Fitting a minibinder to the surface of a Rieske domain

A protein surface that mixes acidic side chains, nonpolar groups and exposed backbone poses a problem of chemical matching. A binder gains by covering nonpolar atoms, but it pays for every polar group that it takes out of water and leaves without a partner. The target here, a Rieske domain-containing protein from the Microgenomates group, presents such a surface across strands, loops and a short helical turn.

The target sequence is: MASYIKVLSVSDLPSGNMKTVVVSGKKIAIANMDGEFFAIDDTCSHEQCSLGSEGFLDGNIVTCGCHGAQFDVTNGKVMSLPAATDVDSYNIKTEGEDILVEI

The starting binder, 84 residues long, is: QTFKELFEKYAKKFSDVQKIVLMQKNSRPVGKIGGKVTMYDLFRRFRVKGREYLLLAQFDSKPTEEDERLFEELVRETEEILNQ

In silico complex, binder last:
């Protein structure tokens, strides 16, 4: 059974920012795009770089700074080489100041 | 504004560029033209005055050697503007 788990406070993740969190043993990258929050696997499918640490945002698209692989943060879909496989995405919501991810 | 003009100048020289974007870590893009995300890109990560940037150009076709040379020139001009 899935449940929502608090991973960050809203104040911890300003608009345009990404952070890596560990929840239930999984590394998840959390992005804030103009007050909307998105969650995907943190590990880039190409060479295991951290998207939360190494990623650069342009709207919905994160570019991994290691090798330039691009993903859509809203659904985890791979958008450019050199990555060849999607990463997982997760449901996310806010409750007051809390950011929660469904695991 | 200044980056838009620079990127438009280079877009006319590239063989098949669809997007040029200057991204800054933990901020919105500094400058951008186009918007099509494509399979091929040239990119350069660099640091200016303690801030991390990623310049990315995306192409419909595999970049040519001339595209690569032009991209290196664009990186240099971009860094010069950021250092002003």
């Amino acid at each position: 059974m899935a449940s929502y788990i608090k991973v960050l406070s809203v104040s911890d993740l300003p608009s345009g920012n990404m952070k890596t969190v560990v929840v239930s043993g999984k590394k998840i990258a959390i992005a804030n795009m103009d007050g909307e929050f998105f969650a995907i696997d943190d590990t880039c499918s190409h060479e295991q770089c951290s998207l939360g640490s190494e990623g650069f945002l342009d709207g919905n698209i994160v570019t991994c700074g290691c090798h330039g692989a691009q993903f859509d943060v809203t659904n985890g879909k791979v958008m450019s080489l050199p990555a060849a496989t999607d990463v997982d995405s997760y449901n996310i919501k806010t409750e007051g100041e809390d950011i929660l991810v469904e695991i | 504004q200044t980056f838009k003009e620079l990127f438009e100048k280079y877009a006319k020289k590239f063989s098949d560029v669809q997007k040029i974007v200057l991204m800054q870590k933990n901020s919105r893009p500094v400058g951008k033209i186009g918007g099509k995300v494509t399979m091929y890109d040239l990119f350069r990560r660099f640091r200016v005055k303690g801030r991390e940037y990623l310049l990315l150009a995306q192409f419909d076709s595999k970049p040519t050697e001339e595209d690569e040379r032009l991209f290196e020139e664009l990186v240099r001009e971009t860094e010069e503007i950021l250092n002003q």

All the structures and binding effects that follow are predicted by computation, and none has been measured. The starting binder meets the target with its strands and their connecting loops. Each candidate makes one swap in the current lead, meaning the best design so far, and is compared with it.

The swap M23R is expected to weaken binding greatly. In the binder's first strand, M23 rests against target F56, D58 and T63. Arginine might seem a good partner for that aspartate, but the candidate yields no reliable bound arrangement, so its contacts cannot be read. A plausible inference is that a bulky charged group fits poorly where methionine covers the target's aromatic ring.

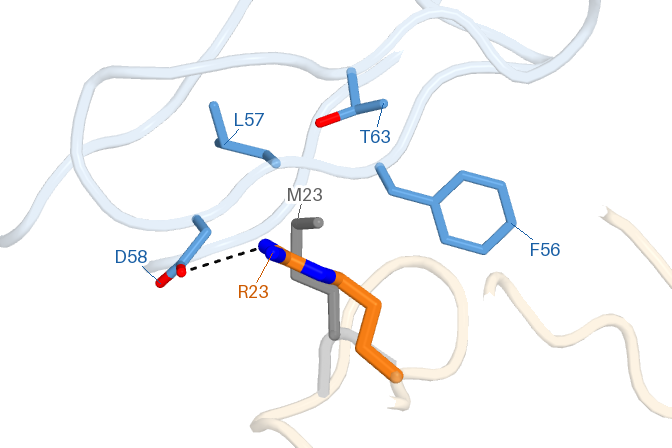
The M23R swap near target F56, L57, D58 and T63, with the old side chain in gray, the new one in orange and target residues in blue. These views use one predicted model apiece and draw its polar contacts as dashes; the text counts only contacts that most of the models share.

Binding to the target, given E52S, is predicted to drop. Glutamate and serine both touch target F56 from this position in the fourth strand, but contacts shift elsewhere. Binder K19 loses its salt bridge to target D58, and binder K32 and V37 lose packing against target D58 and M79, respectively. New contacts from binder R28 to target S15 and from binder K36 to target N60 and I61 apparently do not compensate.

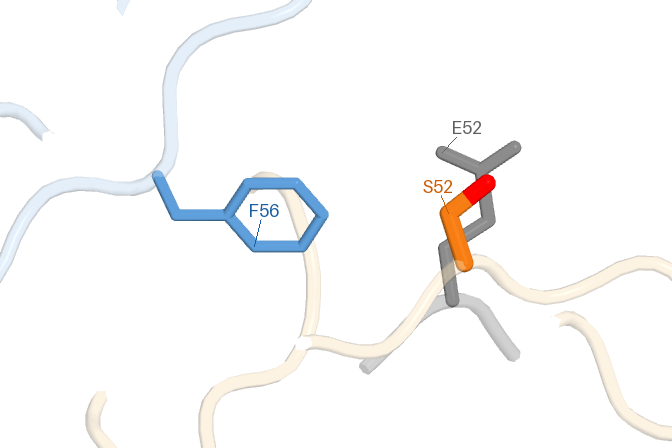
The E52S swap beside target F56.

With S27A, the modelled complex stays about as strong as before. This loop residue only grazes target G16 and L57, with or without its hydroxyl group, so there seems to be little to gain or lose. A swap that merely ties is not carried forward.

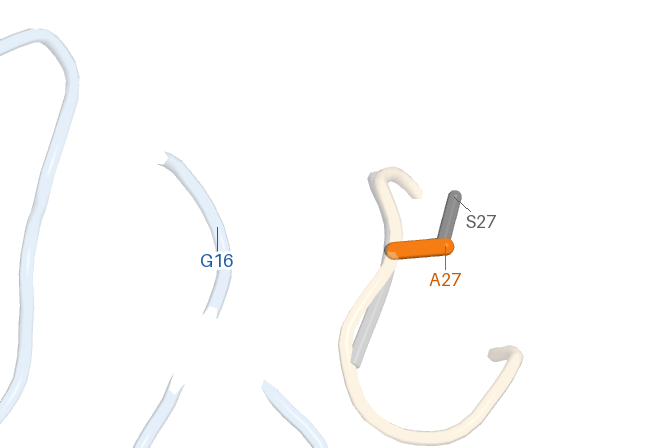
The S27A swap beside target G16.

The swap R45L is expected to leave binding much as it is. From the third strand, binder R45 forms a salt bridge with target E54 and lies against target F56 and G65. Leucine keeps only the contact with F56. The salt bridge may be worth little overall, as is common when water competes for both charges.

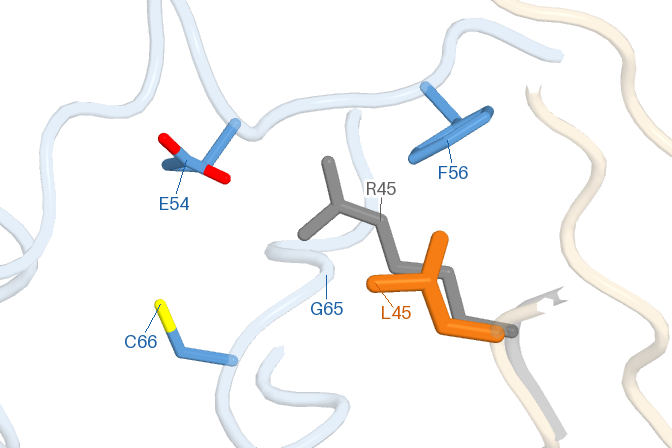
The R45L swap with target E54, F56, G65 and C66.

Given M23Q, predicted binding falls. Glutamine still meets target F56 and adds a hydrogen bond to the backbone of target L57, while binder R45 gains one to the backbone of target G65. However, methionine's packing against target D58 and T63 disappears, as does that of binder K32 against target D58 and binder E52 against target F56. The new hydrogen bonds appear to be a poor trade for close packing.

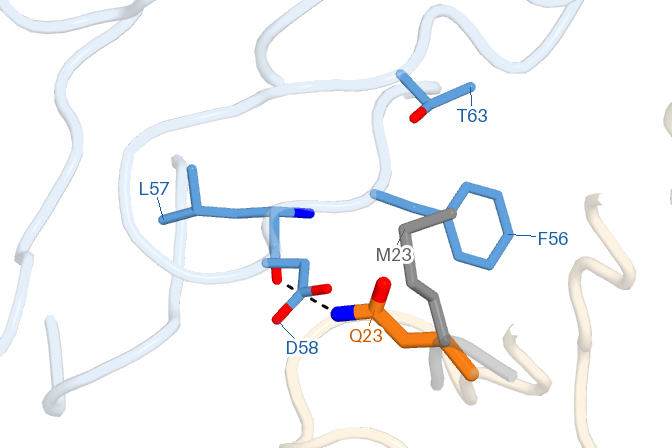
The M23Q swap with target F56, L57, D58 and T63.

After Y40H, the computed strength of the complex is about the same. Binder Y40, in the third strand, leans on target L81, whereas histidine makes no lasting contact. The tyrosine may be dispensable because its neighbor M39 also holds target L81, through both packing and a hydrogen bond between backbones.

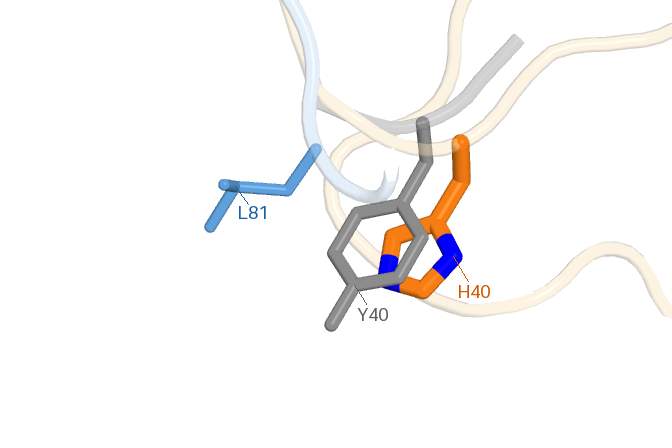
The Y40H swap beside target L81.

The swap D41N is expected to improve binding. Binder D41, also in the third strand, lies near target G68, Q70, S80 and L81 but hardly engages them. Asparagine forms a hydrogen bond to the backbone of target G68, and binder L56 comes to rest on target T63. The likely explanation is that an amide, though nearly the same size as a carboxylate, can donate a hydrogen bond and costs less to remove from water. This candidate becomes the current lead, and D41N is carried forward.

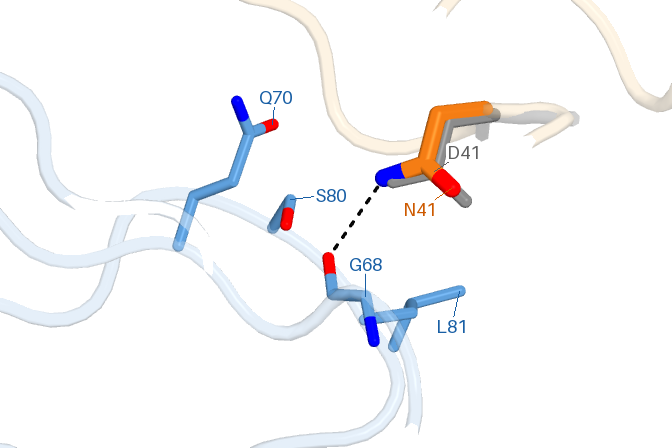
The D41N swap with target G68, Q70, S80 and L81.

Binding of the current lead, given E52D, is predicted to stay level. The shorter acid still reaches target F56, although binder R45 slips off target G65. Since aspartate is tolerated where serine is not, the negative charge may matter more here than the exact length.

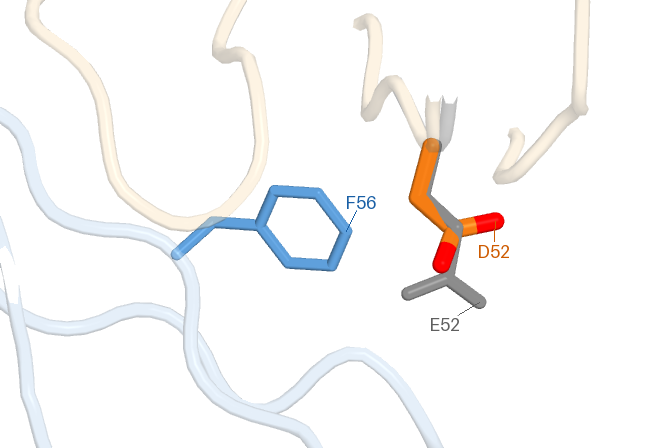
The E52D swap beside target F56.

With E68K, the complex is modelled to hold as before. The position lies in the binder's second helix, and neither side chain has a persistent contact with the target, which probably explains why even a charge reversal has so little effect.

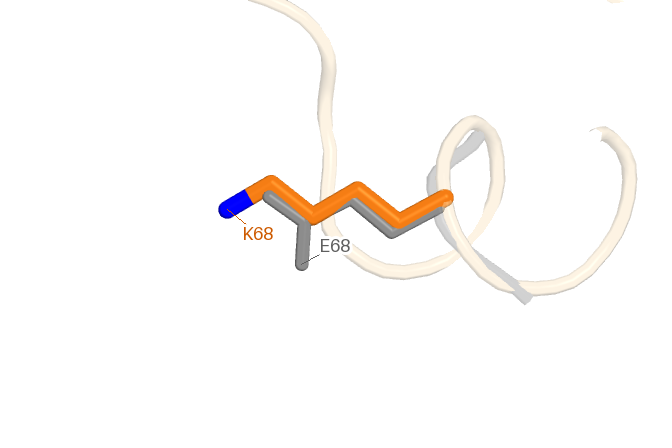
The E68K swap, with no target residue near enough to draw.

The swap L54H is expected to weaken binding severely. Binder L54, in the fourth strand, sits against target F56 and T63, and histidine retains only F56. Farther away, binder R28 loses its salt bridge to target D34, and binder P29 and V37 part from target D58 and M79, respectively. Binder N41 gains hydrogen bonds to target S80 and the L81 backbone, but a polar ring in leucine's place seems to unsettle the wider fit.

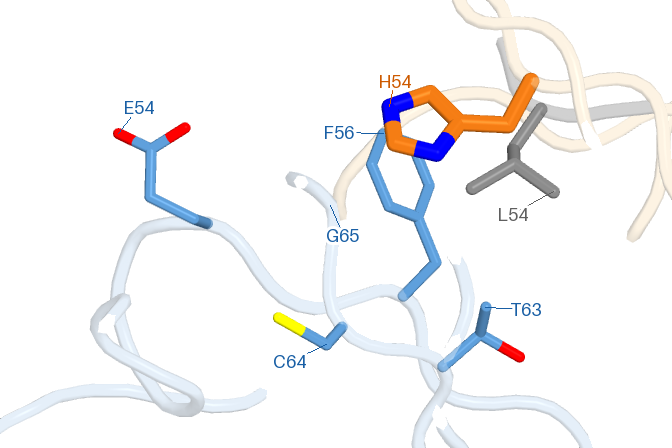
The L54H swap with target E54, F56, T63, C64 and G65.

Given L54W, predicted binding drops sharply. Tryptophan touches target F56 and G65 and forms a hydrogen bond to the G65 backbone, but it gives up target T63. Binder N41 and F43 also gain contacts, while binder M23 leaves target D58, binder R45 leaves target F56, and the salt bridge from binder R28 to target D34 breaks again. Two different rings now fare badly here, which suggests that shape matters as well as polarity.

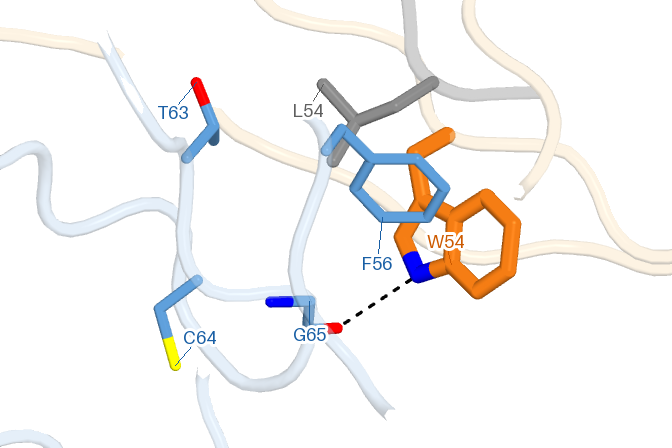
The L54W swap with target F56, T63, C64 and G65.

Owing to K25T, the modelled complex weakens. Binder K25 extends from a loop across target G55 and F56 and forms hydrogen bonds with the backbone of target G52, S53 and G55. Threonine keeps only the F56 contact, and binder N26 also loses its hydrogen bond to the backbone of target M18. Carbonyl oxygens at the end of a helical turn are good partners for lysine's ammonium group, and threonine is presumably too short to reach them.

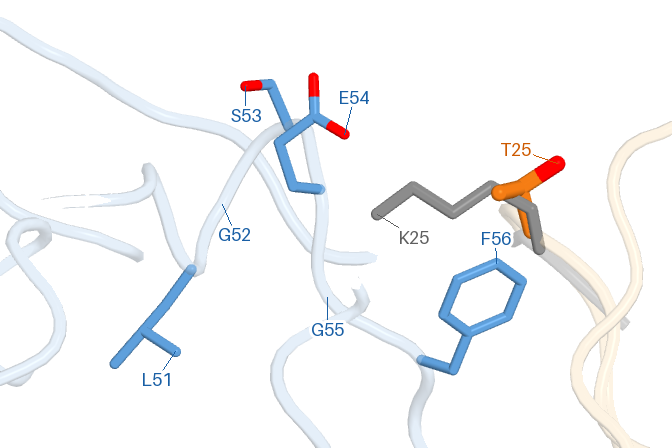
The K25T swap with target L51, G52, S53, E54, G55 and F56.

The swap G31A is expected to leave binding essentially unchanged. Neither residue makes a sustained contact with the target from this position in the second strand, and the binder appears to have room for the added methyl group.

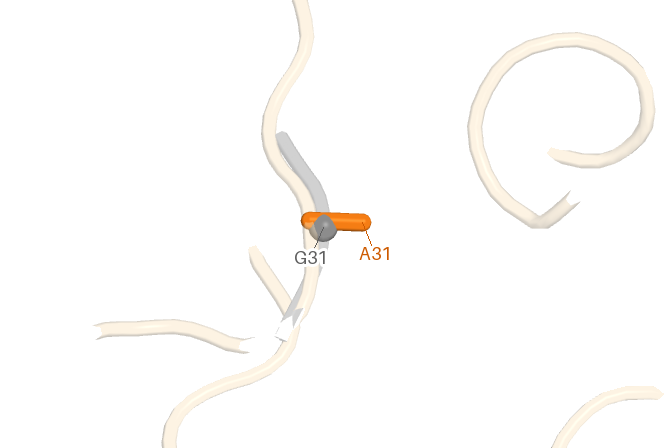
The G31A swap, with no target residue near enough to draw.

Binding, given F43H, is computed to stay level. In the current lead, F43 of the third strand covers target C66, H67 and G68, and histidine keeps H67 and G68. A flat ring of either kind seems able to lie along this stretch, where glycine leaves the target's backbone accessible.

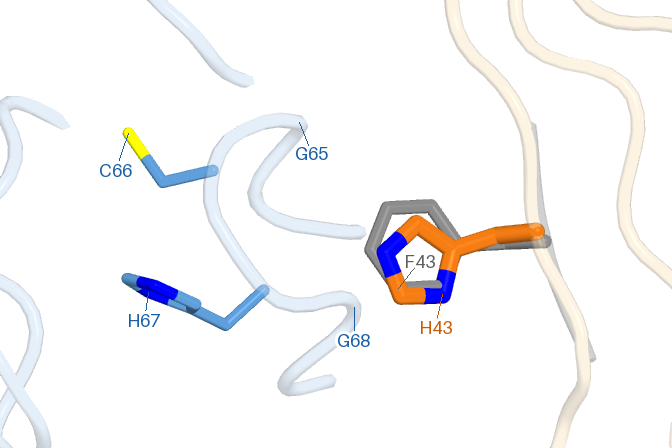
The F43H swap with target G65, C66, H67 and G68.

Owing to Q24W, the complex is predicted to weaken. This first-strand position only brushes target F56 before and after the swap, so its own contacts do not explain the result. Binder N26 does lose its hydrogen bond to the backbone of target M18, hinting that the large ring disturbs the adjoining binder loop.

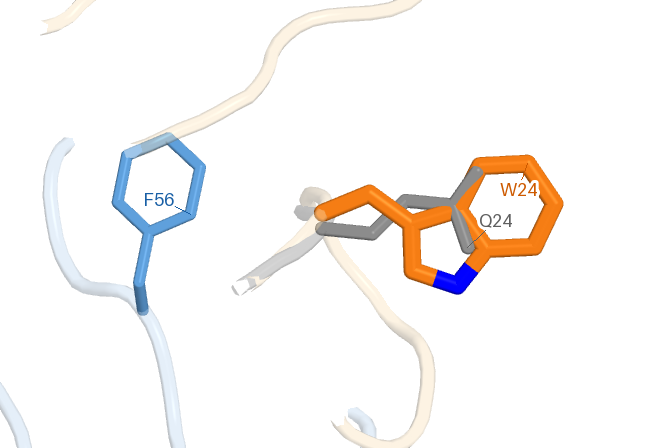
The Q24W swap beside target F56.

The swap M23Q, now made alongside N41, is expected to weaken binding. In the current lead, methionine touches target F56, L57 and D58. Glutamine keeps F56 and again bonds to the L57 backbone, but it loses the packing against L57 and D58, and binder E52 leaves target F56. Added hydrogen bonds from binder N41 to target S80 and from binder R45 to the target G65 backbone do not make up the difference, which reinforces the case for a nonpolar side chain here.

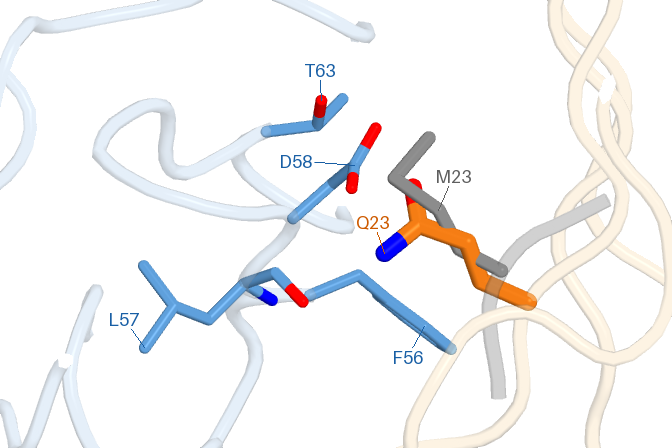
The M23Q swap in the N41 design, with target F56, L57, D58 and T63.

Given M23Y, predicted binding falls steeply. Tyrosine contacts target F56 and D58 but not L57. Binder N41 gains a hydrogen bond to the backbone of target L81, yet binder N26, V37 and E52 lose their respective contacts with target M18, I61 and F56. Such scattered losses suggest that a rigid ring cannot settle into the space that flexible methionine fills.

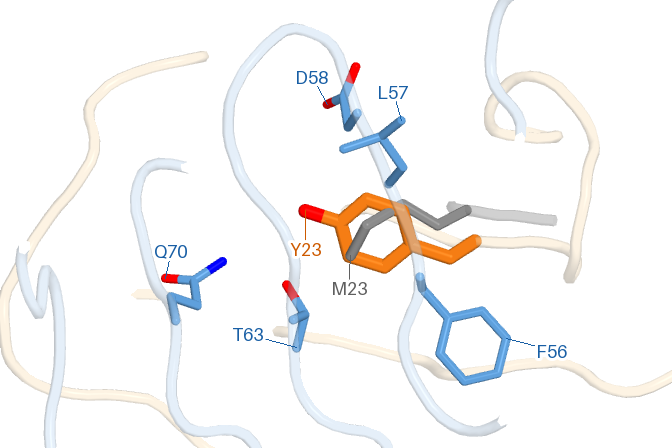
The M23Y swap with target F56, L57, D58, T63 and Q70.

Owing to Q58N, the modelled complex strengthens. Both amides form a hydrogen bond from the fourth strand to target Q70, so the difference appears to lie with their neighbors. Binder V37 now rests against target Q70, and binder N41 gains hydrogen bonds to target Q70 and S80. Removing one methylene group may let this polar cluster draw closer together. The candidate becomes the current lead, carrying both D41N and Q58N.

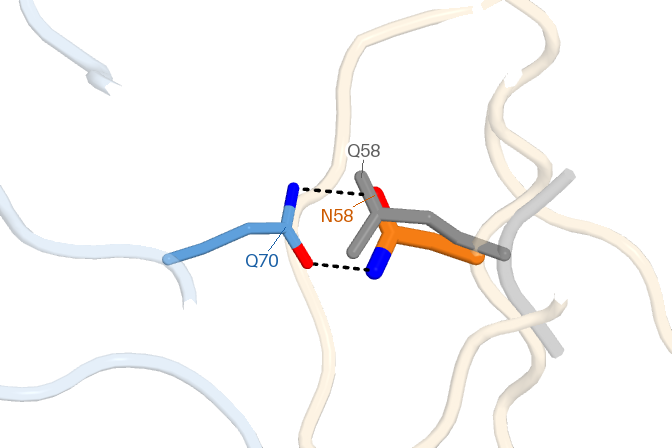
The Q58N swap beside target Q70.

The swap L54I is expected to leave binding about as it is. Isoleucine keeps target F56 and loses target T63, but binder M23 picks up T63, while binder K25 and F43 add packing against target E54 and G65, respectively. Histidine and tryptophan also lose T63, so their penalty probably reflects a wider disturbance that a compact aliphatic residue avoids. The swap is not kept.

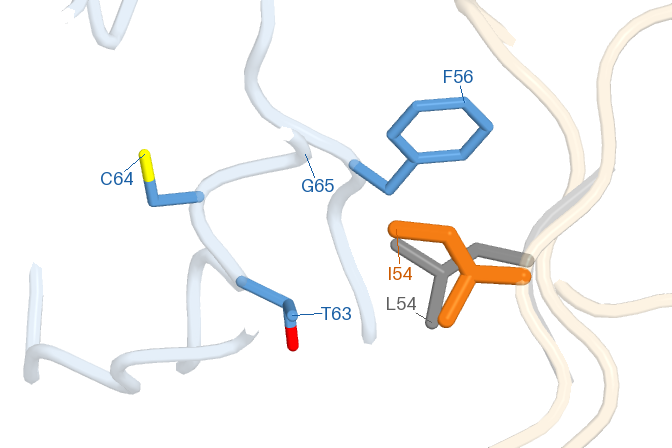
The L54I swap with target F56, T63, C64 and G65.

The best design overall carries D41N and Q58N and is predicted to bind far better than the starting binder. Its sequence is: QTFKELFEKYAKKFSDVQKIVLMQKNSRPVGKIGGKVTMYNLFRRFRVKGREYLLLANFDSKPTEEDERLFEELVRETEEILNQ

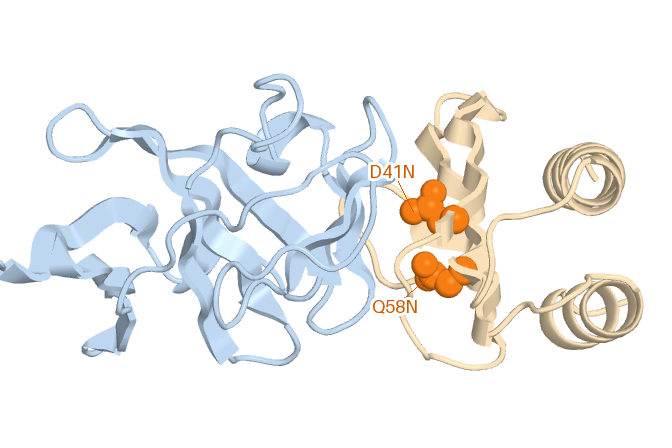
The whole final complex, with the target in pale blue, the binder in pale orange and the side chains that differ from the start as orange spheres.

Against this target, the predictions favor a closely fitted nonpolar center around target F56, supplied by methionine at binder position 23 and leucine or isoleucine at 54. Beside it, they favor lysine at binder position 25, reaching the backbone around the target's helical turn, and an acid of either length at 52. Near target G68, Q70 and S80, they favor short neutral amides, with asparagine at binder positions 41 and 58. The final model also retains salt bridges from binder K19 and K32 to target D58 and from binder R28 to target D34, although no swap tests these directly.

Binder positions 27, 31, 40, 43, 45 and 68 each tolerate the one alternative tried. The predictions disfavor arginine, glutamine or tyrosine at 23, aromatic rings at 54, tryptophan at 24, threonine at 25 and serine at 52. Across these candidates, new hydrogen bonds accompany better predicted binding only when the packing around target F56 is preserved.